# A nanobody against a putative quinol monooxygenase from Halomonas

Target sequence: MIYVVATSIAKEGFQDLYRESLISLVTPTRKEKGCLLYDLHQDKENASHFIFYEIWDNQSSLDKHSISEHLLAHQERTKEWLVSNDIYILDRIA

Starting nanobody, numbered sequentially like the target: QVQLVESGGGLVQAEGSLRLSCLVSGDNFSYNSLGWYRQAPGKQREFVARIGSSGSTIYADSVRGRFTISKDNSKKTLYLQMGSLQPEDTAVYYCRLRNYREYWGQGTQVTVSS

The predicted pose of the binder on its target:
């Protein structure tokens, strides 16, 4: 099992556009083979700050996600809208 | 599309210093996590330092206090200032950018002689 926390902060003026693009990822990603959890969150204190919680059954499934059409389209669409995009690939230890 | 090119490696005496640079071409430099890794002969690649898009830094215990990671967004360049170098720091040093996939440079050799 692969655990992922993906964080991003949108540039000023782009948070609504970025949010909609992130939302557009949810259904296609949840349909991917090996996607066990894919939940989008918005920081209550910073409306431009978004966090995905993700669980993938193995590394191969995550690798396929990384080149999926919906993710690549999202990345191309949003590349000028971001302040930060930090992705943590994690082991669950408790 | 993303290319990373390391430079600044070389031979240095123990207790010496080096500054490594990594030029990143393509999009994504300023808002992605960047890091330095190293690989000694016969060993697995190991983490050295990471700088998040907001500028927060994390160091491996073996280098904390001796190495400093930094970046210059205008030059799209990641740096590693290495001080108090020891023979155990001898390795090929790689820079990395993470965006679900990991992008790696070809590495720069650092050799620390006693």
């Amino acid at each position: 099992m692969i655990y992922v926390v993906a964080t991003s902060i949108a540039k000023e003026g782009f948070q609504d556009l970025y949010r909609e693009s992130l939302i557009s990822l949810v259904t296609p990603t949840r349909k991917e083979k090996g996607c066990l959890l894919y939940d989008l969150h918005q920081d209550k204190e910073n409306a431009s700050h978004f966090i995905f919680y993700e669980i993938w059954d193995n590394q191969s499934s995550l690798d396929k996600h990384s080149i999926s059409e919906h993710l690549l389209a999202h990345q191309e669409r949003t590349k000028e809208w971001l302040v930060s995009n930090d992705i943590y690939i994690l082991d669950r230890i408790a | 599309q993303v290319q990373l090119v390391e430079s600044g490696g070389g031979l240095v005496q123990a207790e010496g210093s080096l500054r490594l640079s990594c030029l990143v071409s393509g999009d994504n430099f300023s808002y992605n996590s960047l890091g330095w890794y190293r690989q000694a002969p016969g060993k697995q690649r190991e983490f050295v330092a990471r700088i998040g898009s907001s500028g927060s830094t994390i160091y491996a215990d073996s280098v904390r206090g001796r190495f400093t990671i930094s970046k210059d967004n205008s030059k799209k360049t990641l740096y590693l200032q290495m001080g108090s170098l020891q023979p155990e720091d001898t390795a090929v040093y790689y820079c990395r950018l993470r965006n679900y996939r990991e992008y790696w440079g070809q590495g720069t050799q650092v050799t620390v002689s006693s």

All structures and binding outcomes here came from computation, and none was measured.

## CDR1 and CDR2 beside the target's Asn85

With Tyr31Asn in CDR1 and Gly52Ala in CDR2, predicted binding came out about equal to that of the baseline, the starting design. Tyr31 had lain against target residues Leu82 through Asn85, with a main-chain hydrogen bond to Asn85. The smaller Asn31 kept only Leu82 and Asn85, still hydrogen bonding to the latter, while Ala52, like the glycine, only grazed the target's Asp86. Elsewhere, binder Ser53 gained a hydrogen bond, Asn99 lost its own and Arg98 left the target's Ile87. Neither replacement was kept.

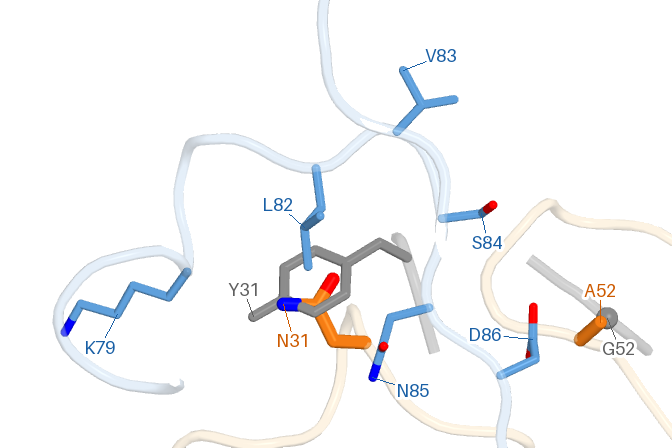
Tyr31Asn and Gly52Ala near target Lys79 and Leu82 through Asp86, with old side chains gray, new ones orange and target residues blue. Each close-up shows one of several predicted models, with close polar atoms joined by dashes; a bond that most other predictions lack is treated as absent in the text.

The Ser33Tyr variant, changed in CDR1, was predicted to be a far weaker binder than the baseline. Ser33 had only brushed the target's Asn85 and Asp86, and the tyrosine version could not be placed reliably. There may have been too little room for a ring beside this strand.

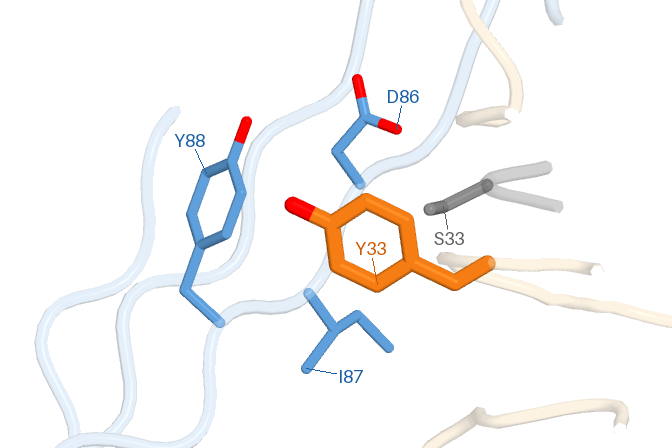
Ser33Tyr near target Asp86, Ile87 and Tyr88.

## CDR3 and its neighbouring loops

Carrying Tyr100Phe in CDR3, the binder formed a far weaker predicted interaction than the baseline. Tyr100 had nestled among the target's Leu62, His65, Ser66, Leu71 and Ile87 and hydrogen bonded to Glu54. With phenylalanine, no dependable binding geometry emerged. Since only the hydroxyl was removed, its bond to Glu54 probably helped anchor the loop.

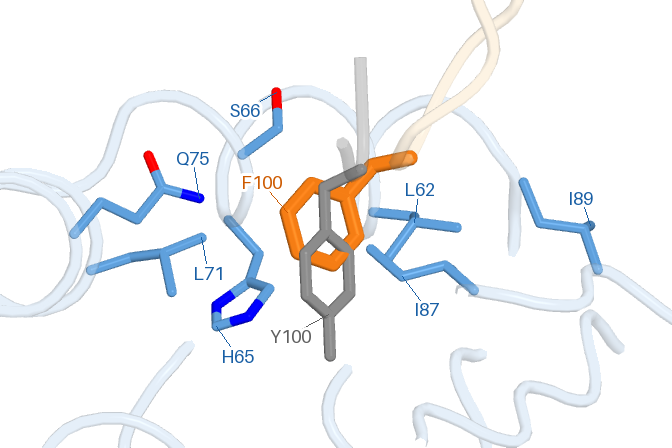
Tyr100Phe with target Leu62, His65, Ser66, Leu71, Gln75, Ile87 and Ile89.

The Arg50Gln variant, changed in CDR2, was predicted to bind worse and was dropped. Neither side chain touched the target consistently, yet the binder shifted. Its Tyr31 left the target's Val83 and Ser84, lost the main-chain bond to Asn85 and met Gln75 and Thr78 instead. Arg50 may have supported the binding orientation indirectly.

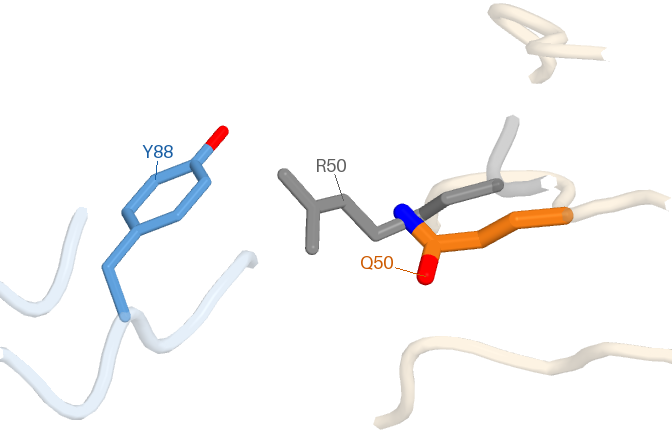
Arg50Gln near target Tyr88.

With Tyr31Lys in CDR1, computed binding was about level with the baseline, which stayed in place. Lysine gave up the ring's packing but kept the main-chain bond to the target's Asn85 and hydrogen bonded to the backbone of Lys79. As with asparagine, the ring appeared dispensable when polar contacts remained.

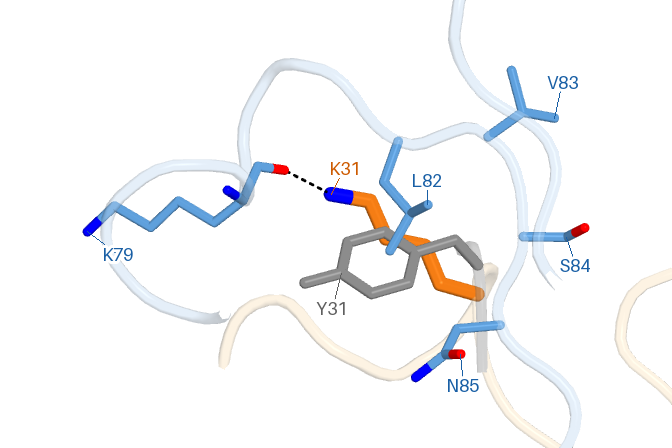
Tyr31Lys with target Lys79 and Leu82 through Asn85.

The Arg101Ser variant, changed in CDR3, was the weaker predicted binder compared with the baseline. Arg101 had rested on the target's helical Ser66 and Ile67, whereas serine left the binder's placement uncertain. So short a side chain may have covered this surface poorly.

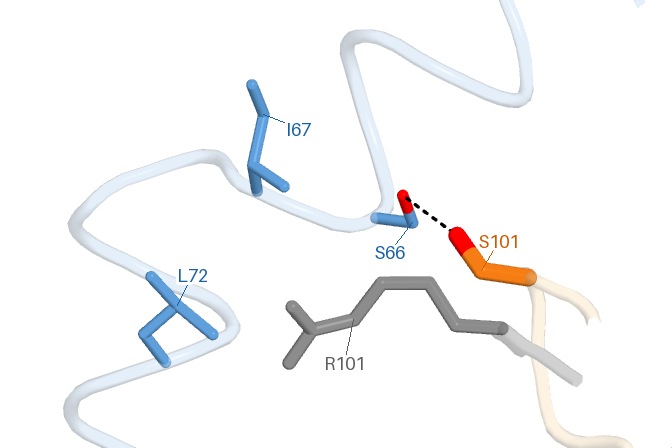
Arg101Ser near target Ser66, Ile67 and Leu72.

Carrying Asn28Phe in CDR1 and Asn99Met in CDR3, the binder formed a stronger predicted interaction and became the new baseline. Asn28 had hardly reached the target's Lys79, but Phe28 lay against it. Met99 traded asparagine's hydrogen bonds to target Gln75 and Asn85 for packing on Gln75, and binder Tyr31 let go of Val83. Lysine and glutamine have hydrocarbon stems that can suit nonpolar partners, although neither replacement could be credited alone.

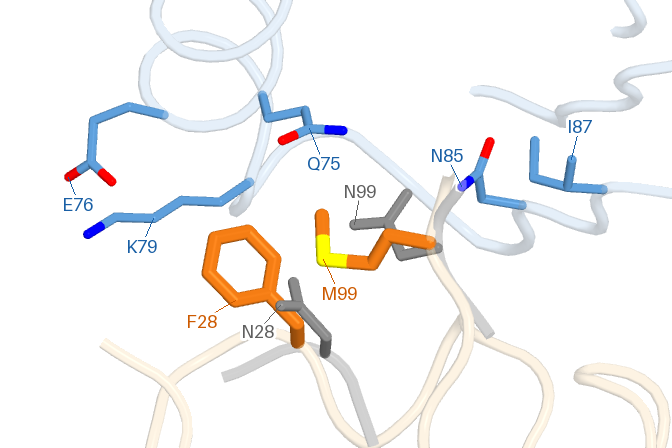
Asn28Phe and Asn99Met with target Gln75, Glu76, Lys79, Asn85 and Ile87.

The variant combining Tyr31Asp in CDR1 with Tyr100His in CDR3 was predicted to bind far worse and was dropped. Baseline Tyr31 had contacted the target's Lys79, Leu82, Ser84 and Asn85, while Tyr100 filled its pocket, now including Ala6. The variant gave no trustworthy arrangement. Histidine may have been too short to reach the target's Glu54, but its effect could not be separated from the aspartate's.

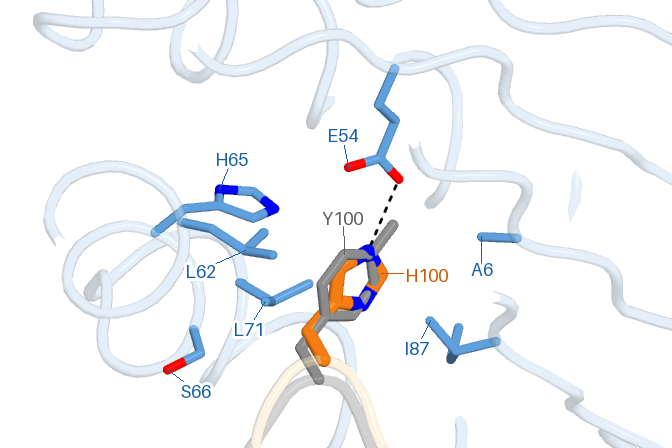
Tyr100His with target Ala6, Glu54, Leu62, His65, Ser66, Leu71 and Ile87.

## CDR1 and CDR2 from target Lys79 to Asp86

With Asp27Trp in CDR1, predicted binding came out weaker than for the baseline. Tryptophan still leaned on the target's Lys79 but could not form aspartate's salt bridge, and binder Arg98 lost contact with Ile87. Opposite charge seemed more useful here than bulk.

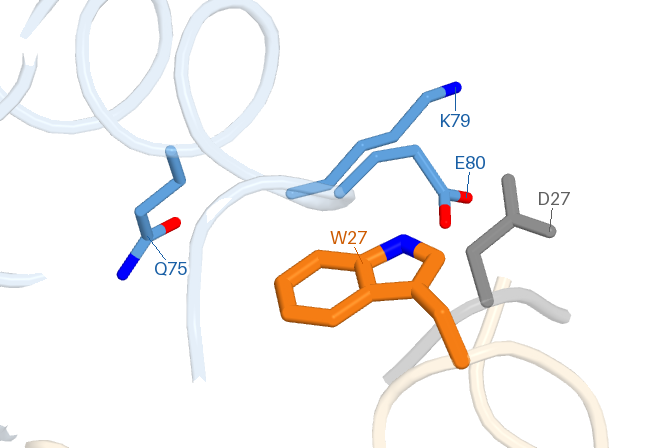
Asp27Trp near target Gln75, Lys79 and Glu80.

The Asn32Gly variant, also in CDR1, was a far weaker predicted binder than the baseline. Asn32 had hydrogen bonded to the target's Asn85, and with glycine the complex could not be modelled with confidence. Losing the amide, loosening the loop, or both may have been responsible.

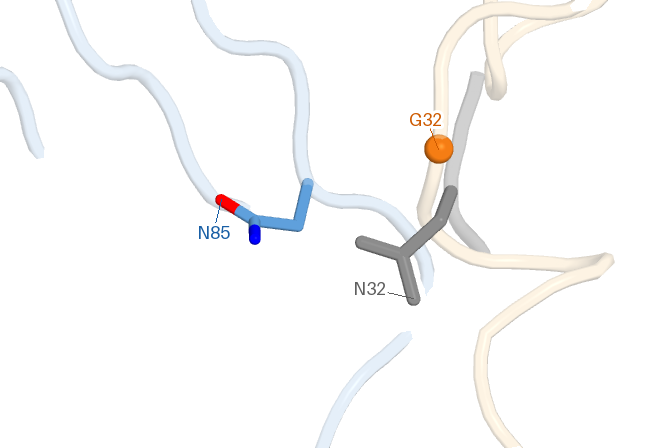
Asn32Gly beside target Asn85.

Carrying Ser53Pro in CDR2, the binder roughly matched the baseline's predicted interaction, and the replacement was not kept. Ser53 had touched the target's Ser84 and hydrogen bonded to Asp86 through both backbone and side chain. Proline, which cannot donate hydrogen bonds, packed against both residues, perhaps offsetting the loss.

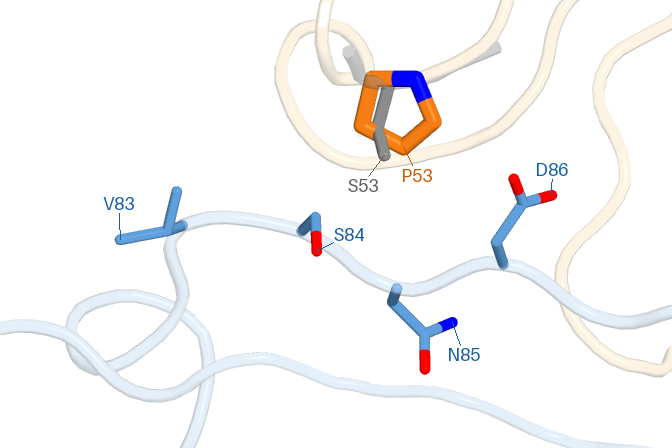
Ser53Pro with target Val83 through Asp86.

The Ser53Gly variant was predicted to bind better and became the baseline. Glycine kept the backbone bond to the target's Asp86 while shedding serine's other contacts, and binder Tyr31 lost its bond to the Lys79 backbone. The contacts did not explain the gain, though glycine may have let the loop sit more comfortably against the strand.

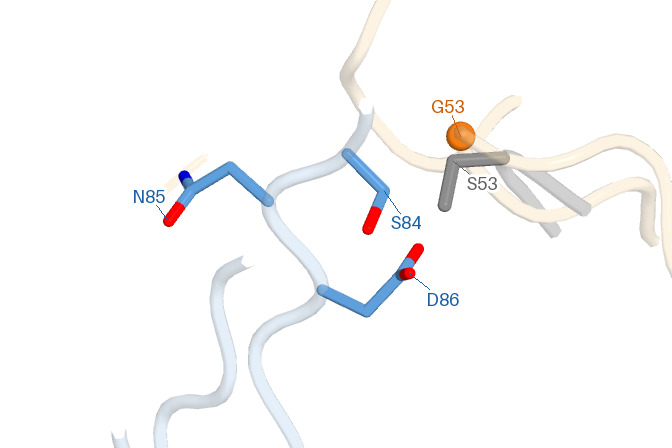
Ser53Gly with target Ser84, Asn85 and Asp86.

## CDR3 against the target's helices

With Arg101Trp, computed binding came out far weaker than for the baseline. Arginine had rested on the target's Ile67, but tryptophan lay against Asp63 instead. Binder Arg98 and Met99 also lost their packing on Ile87 and Gln75, respectively, suggesting that the large ring disturbed the loop.

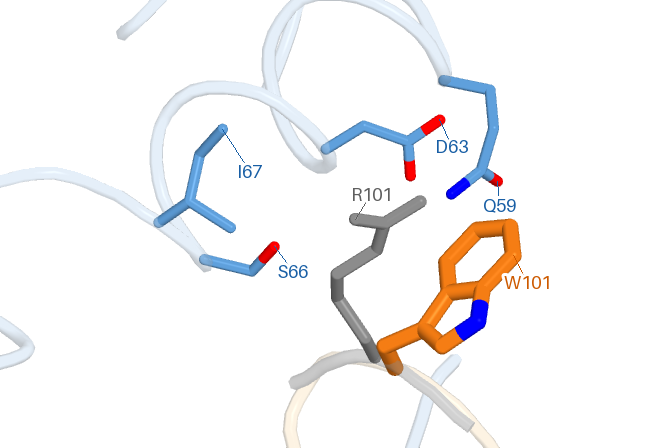
Arg101Trp near target Gln59, Asp63, Ser66 and Ile67.

The Arg101His variant was the stronger predicted binder and replaced the baseline. Histidine only skimmed the target's Ser66 and Ile67, so added contact did not account for the result. Given the serine and tryptophan outcomes, a medium-sized side chain may have suited this edge of the site.

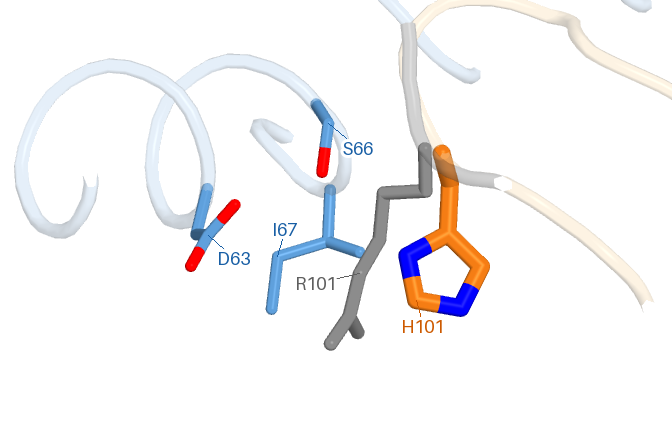
Arg101His near target Asp63, Ser66 and Ile67.

Carrying His101Pro, the binder formed a weaker predicted interaction than the baseline. Proline sat more closely on the target's Ile67, and new hydrogen bonds joined binder Ser33 to Asp86 and the Tyr100 backbone to Gln75. However, Tyr100 lost its hold on target Glu54, and Met99 its packing on Gln75. Proline's rigid backbone probably pulled the neighbouring tyrosine out of position.

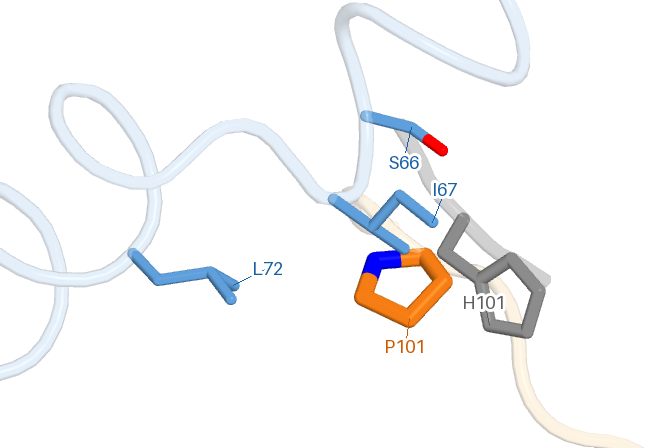
His101Pro near target Ser66, Ile67 and Leu72.

The Tyr100Ser variant was predicted to bind far worse and was dropped. Of the target pocket that tyrosine had filled, serine touched only Ser66. A hydroxyl was apparently of little use without a ring to fill the space and carry it to Glu54.

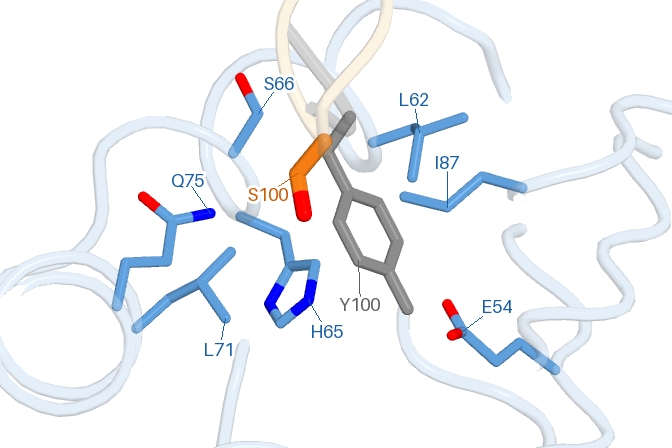
Tyr100Ser with target Glu54, Leu62, His65, Ser66, Leu71, Gln75 and Ile87.

With Ser54Asn in CDR2 and Tyr100Trp in CDR3, predicted binding came out weaker than for the baseline. Asn54 made a backbone hydrogen bond to the target's Asp86, which serine had scarcely touched. Trp100 contacted target Ser66, Leu71, Gln75 and Ile87 but missed Ala6, Glu54, Leu62 and His65, and binder Phe28 left Lys79. Incomplete filling of the pocket was a plausible cause, though neither replacement was tested alone.

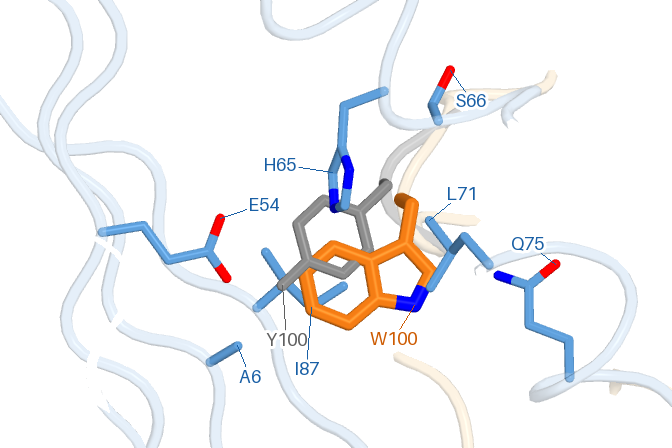
Tyr100Trp with target Ala6, Glu54, His65, Ser66, Leu71, Gln75 and Ile87.

## CDR1 and CDR2 along the target strand

The Tyr31Asp variant, changed in CDR1 alone, was a far weaker predicted binder than the baseline. Aspartate kept the main-chain bond to the target's Asn85 and touched Leu82 and Ser84. It lost the packing on Lys79 and Asn85, along with the bond to the Lys79 backbone that Tyr31 had regained. Binder Arg98 also lost its bond to the Ile87 backbone. Since asparagine and lysine had been tolerated in an earlier baseline, negative charge near backbone carbonyls was a likelier problem than the missing ring.

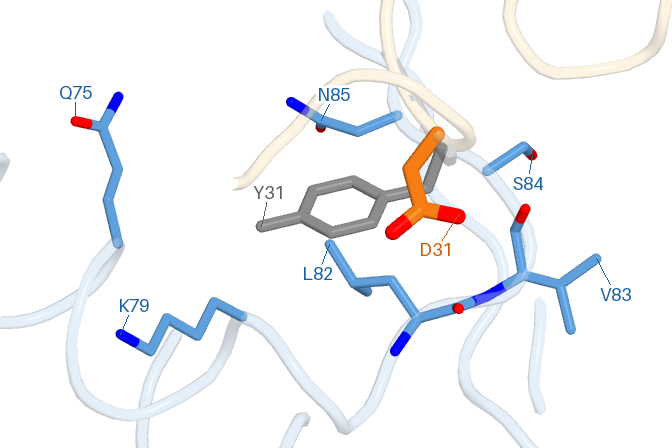
Tyr31Asp with target Gln75, Lys79 and Leu82 through Asn85.

Carrying Gly53Pro in CDR2, the binder formed a far weaker predicted interaction than the baseline. Proline again packed against the target's Ser84 and Asp86 at the expense of the backbone bond to Asp86. Binder His101 gained contact with Ser66, while Arg98 lost its packing on Ile87. Proline had earlier matched serine, but here it displaced the more favourable glycine in a binder that also carried His101, which may explain the different outcome.

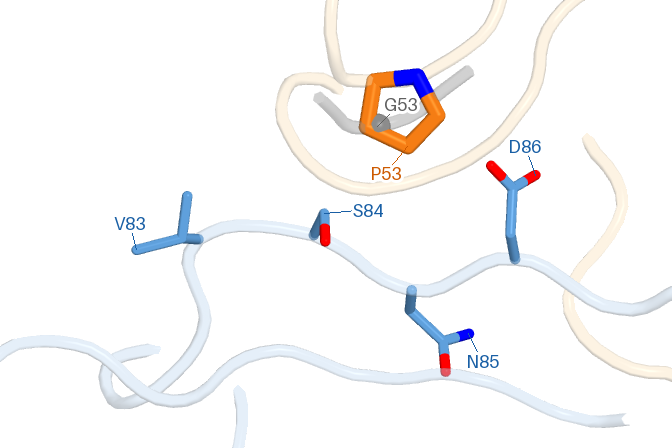
Gly53Pro with target Val83 through Asp86.

## The whole interface

The best design carried Asn28Phe, Ser53Gly, Asn99Met and Arg101His. It was predicted to bind far better than the starting nanobody, with moderate confidence in the modelled interface.

Its sequence: QVQLVESGGGLVQAEGSLRLSCLVSGDFFSYNSLGWYRQAPGKQREFVARIGGSGSTIYADSVRGRFTISKDNSKKTLYLQMGSLQPEDTAVYYCRLRMYHEYWGQGTQVTVSS

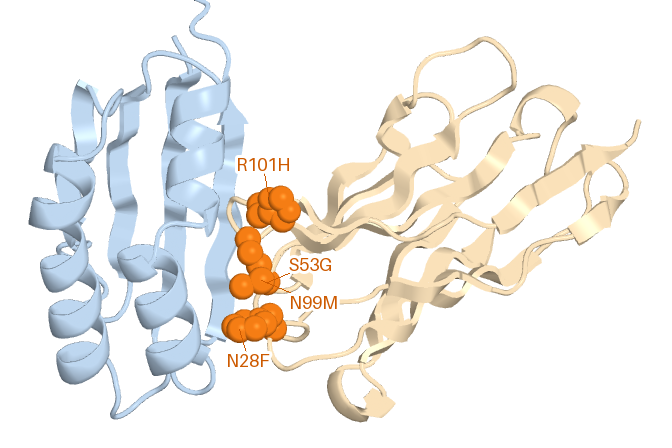
The final complex, with the target pale blue, the binder pale orange and side chains differing from the start as orange spheres.

Above all, the predictions favoured tyrosine at binder position 100, with its ring among the target's Ala6, Leu62, His65, Ser66, Leu71 and Ile87 and its hydroxyl bonded to Glu54. Along the target strand, they favoured a main-chain bond from position 31 to Asn85, an asparagine at 32 bonded to the same residue, and glycine at 53 against Asp86. Binder Arg98 lay on Ile87 and Ile89 but was never varied.

On the target's helices, the predictions favoured an acidic residue at binder position 27 opposite Lys79, the nonpolar pair Phe28 and Met99 over Lys79 and Gln75, and histidine at 101 beside Ser66 and Ile67. They argued against aspartate at 31, glycine at 32, a bulky ring at 33, losing Arg50, and proline in place of Gly53. They also disfavoured serine, tryptophan or proline at 101, and every variant that replaced Tyr100.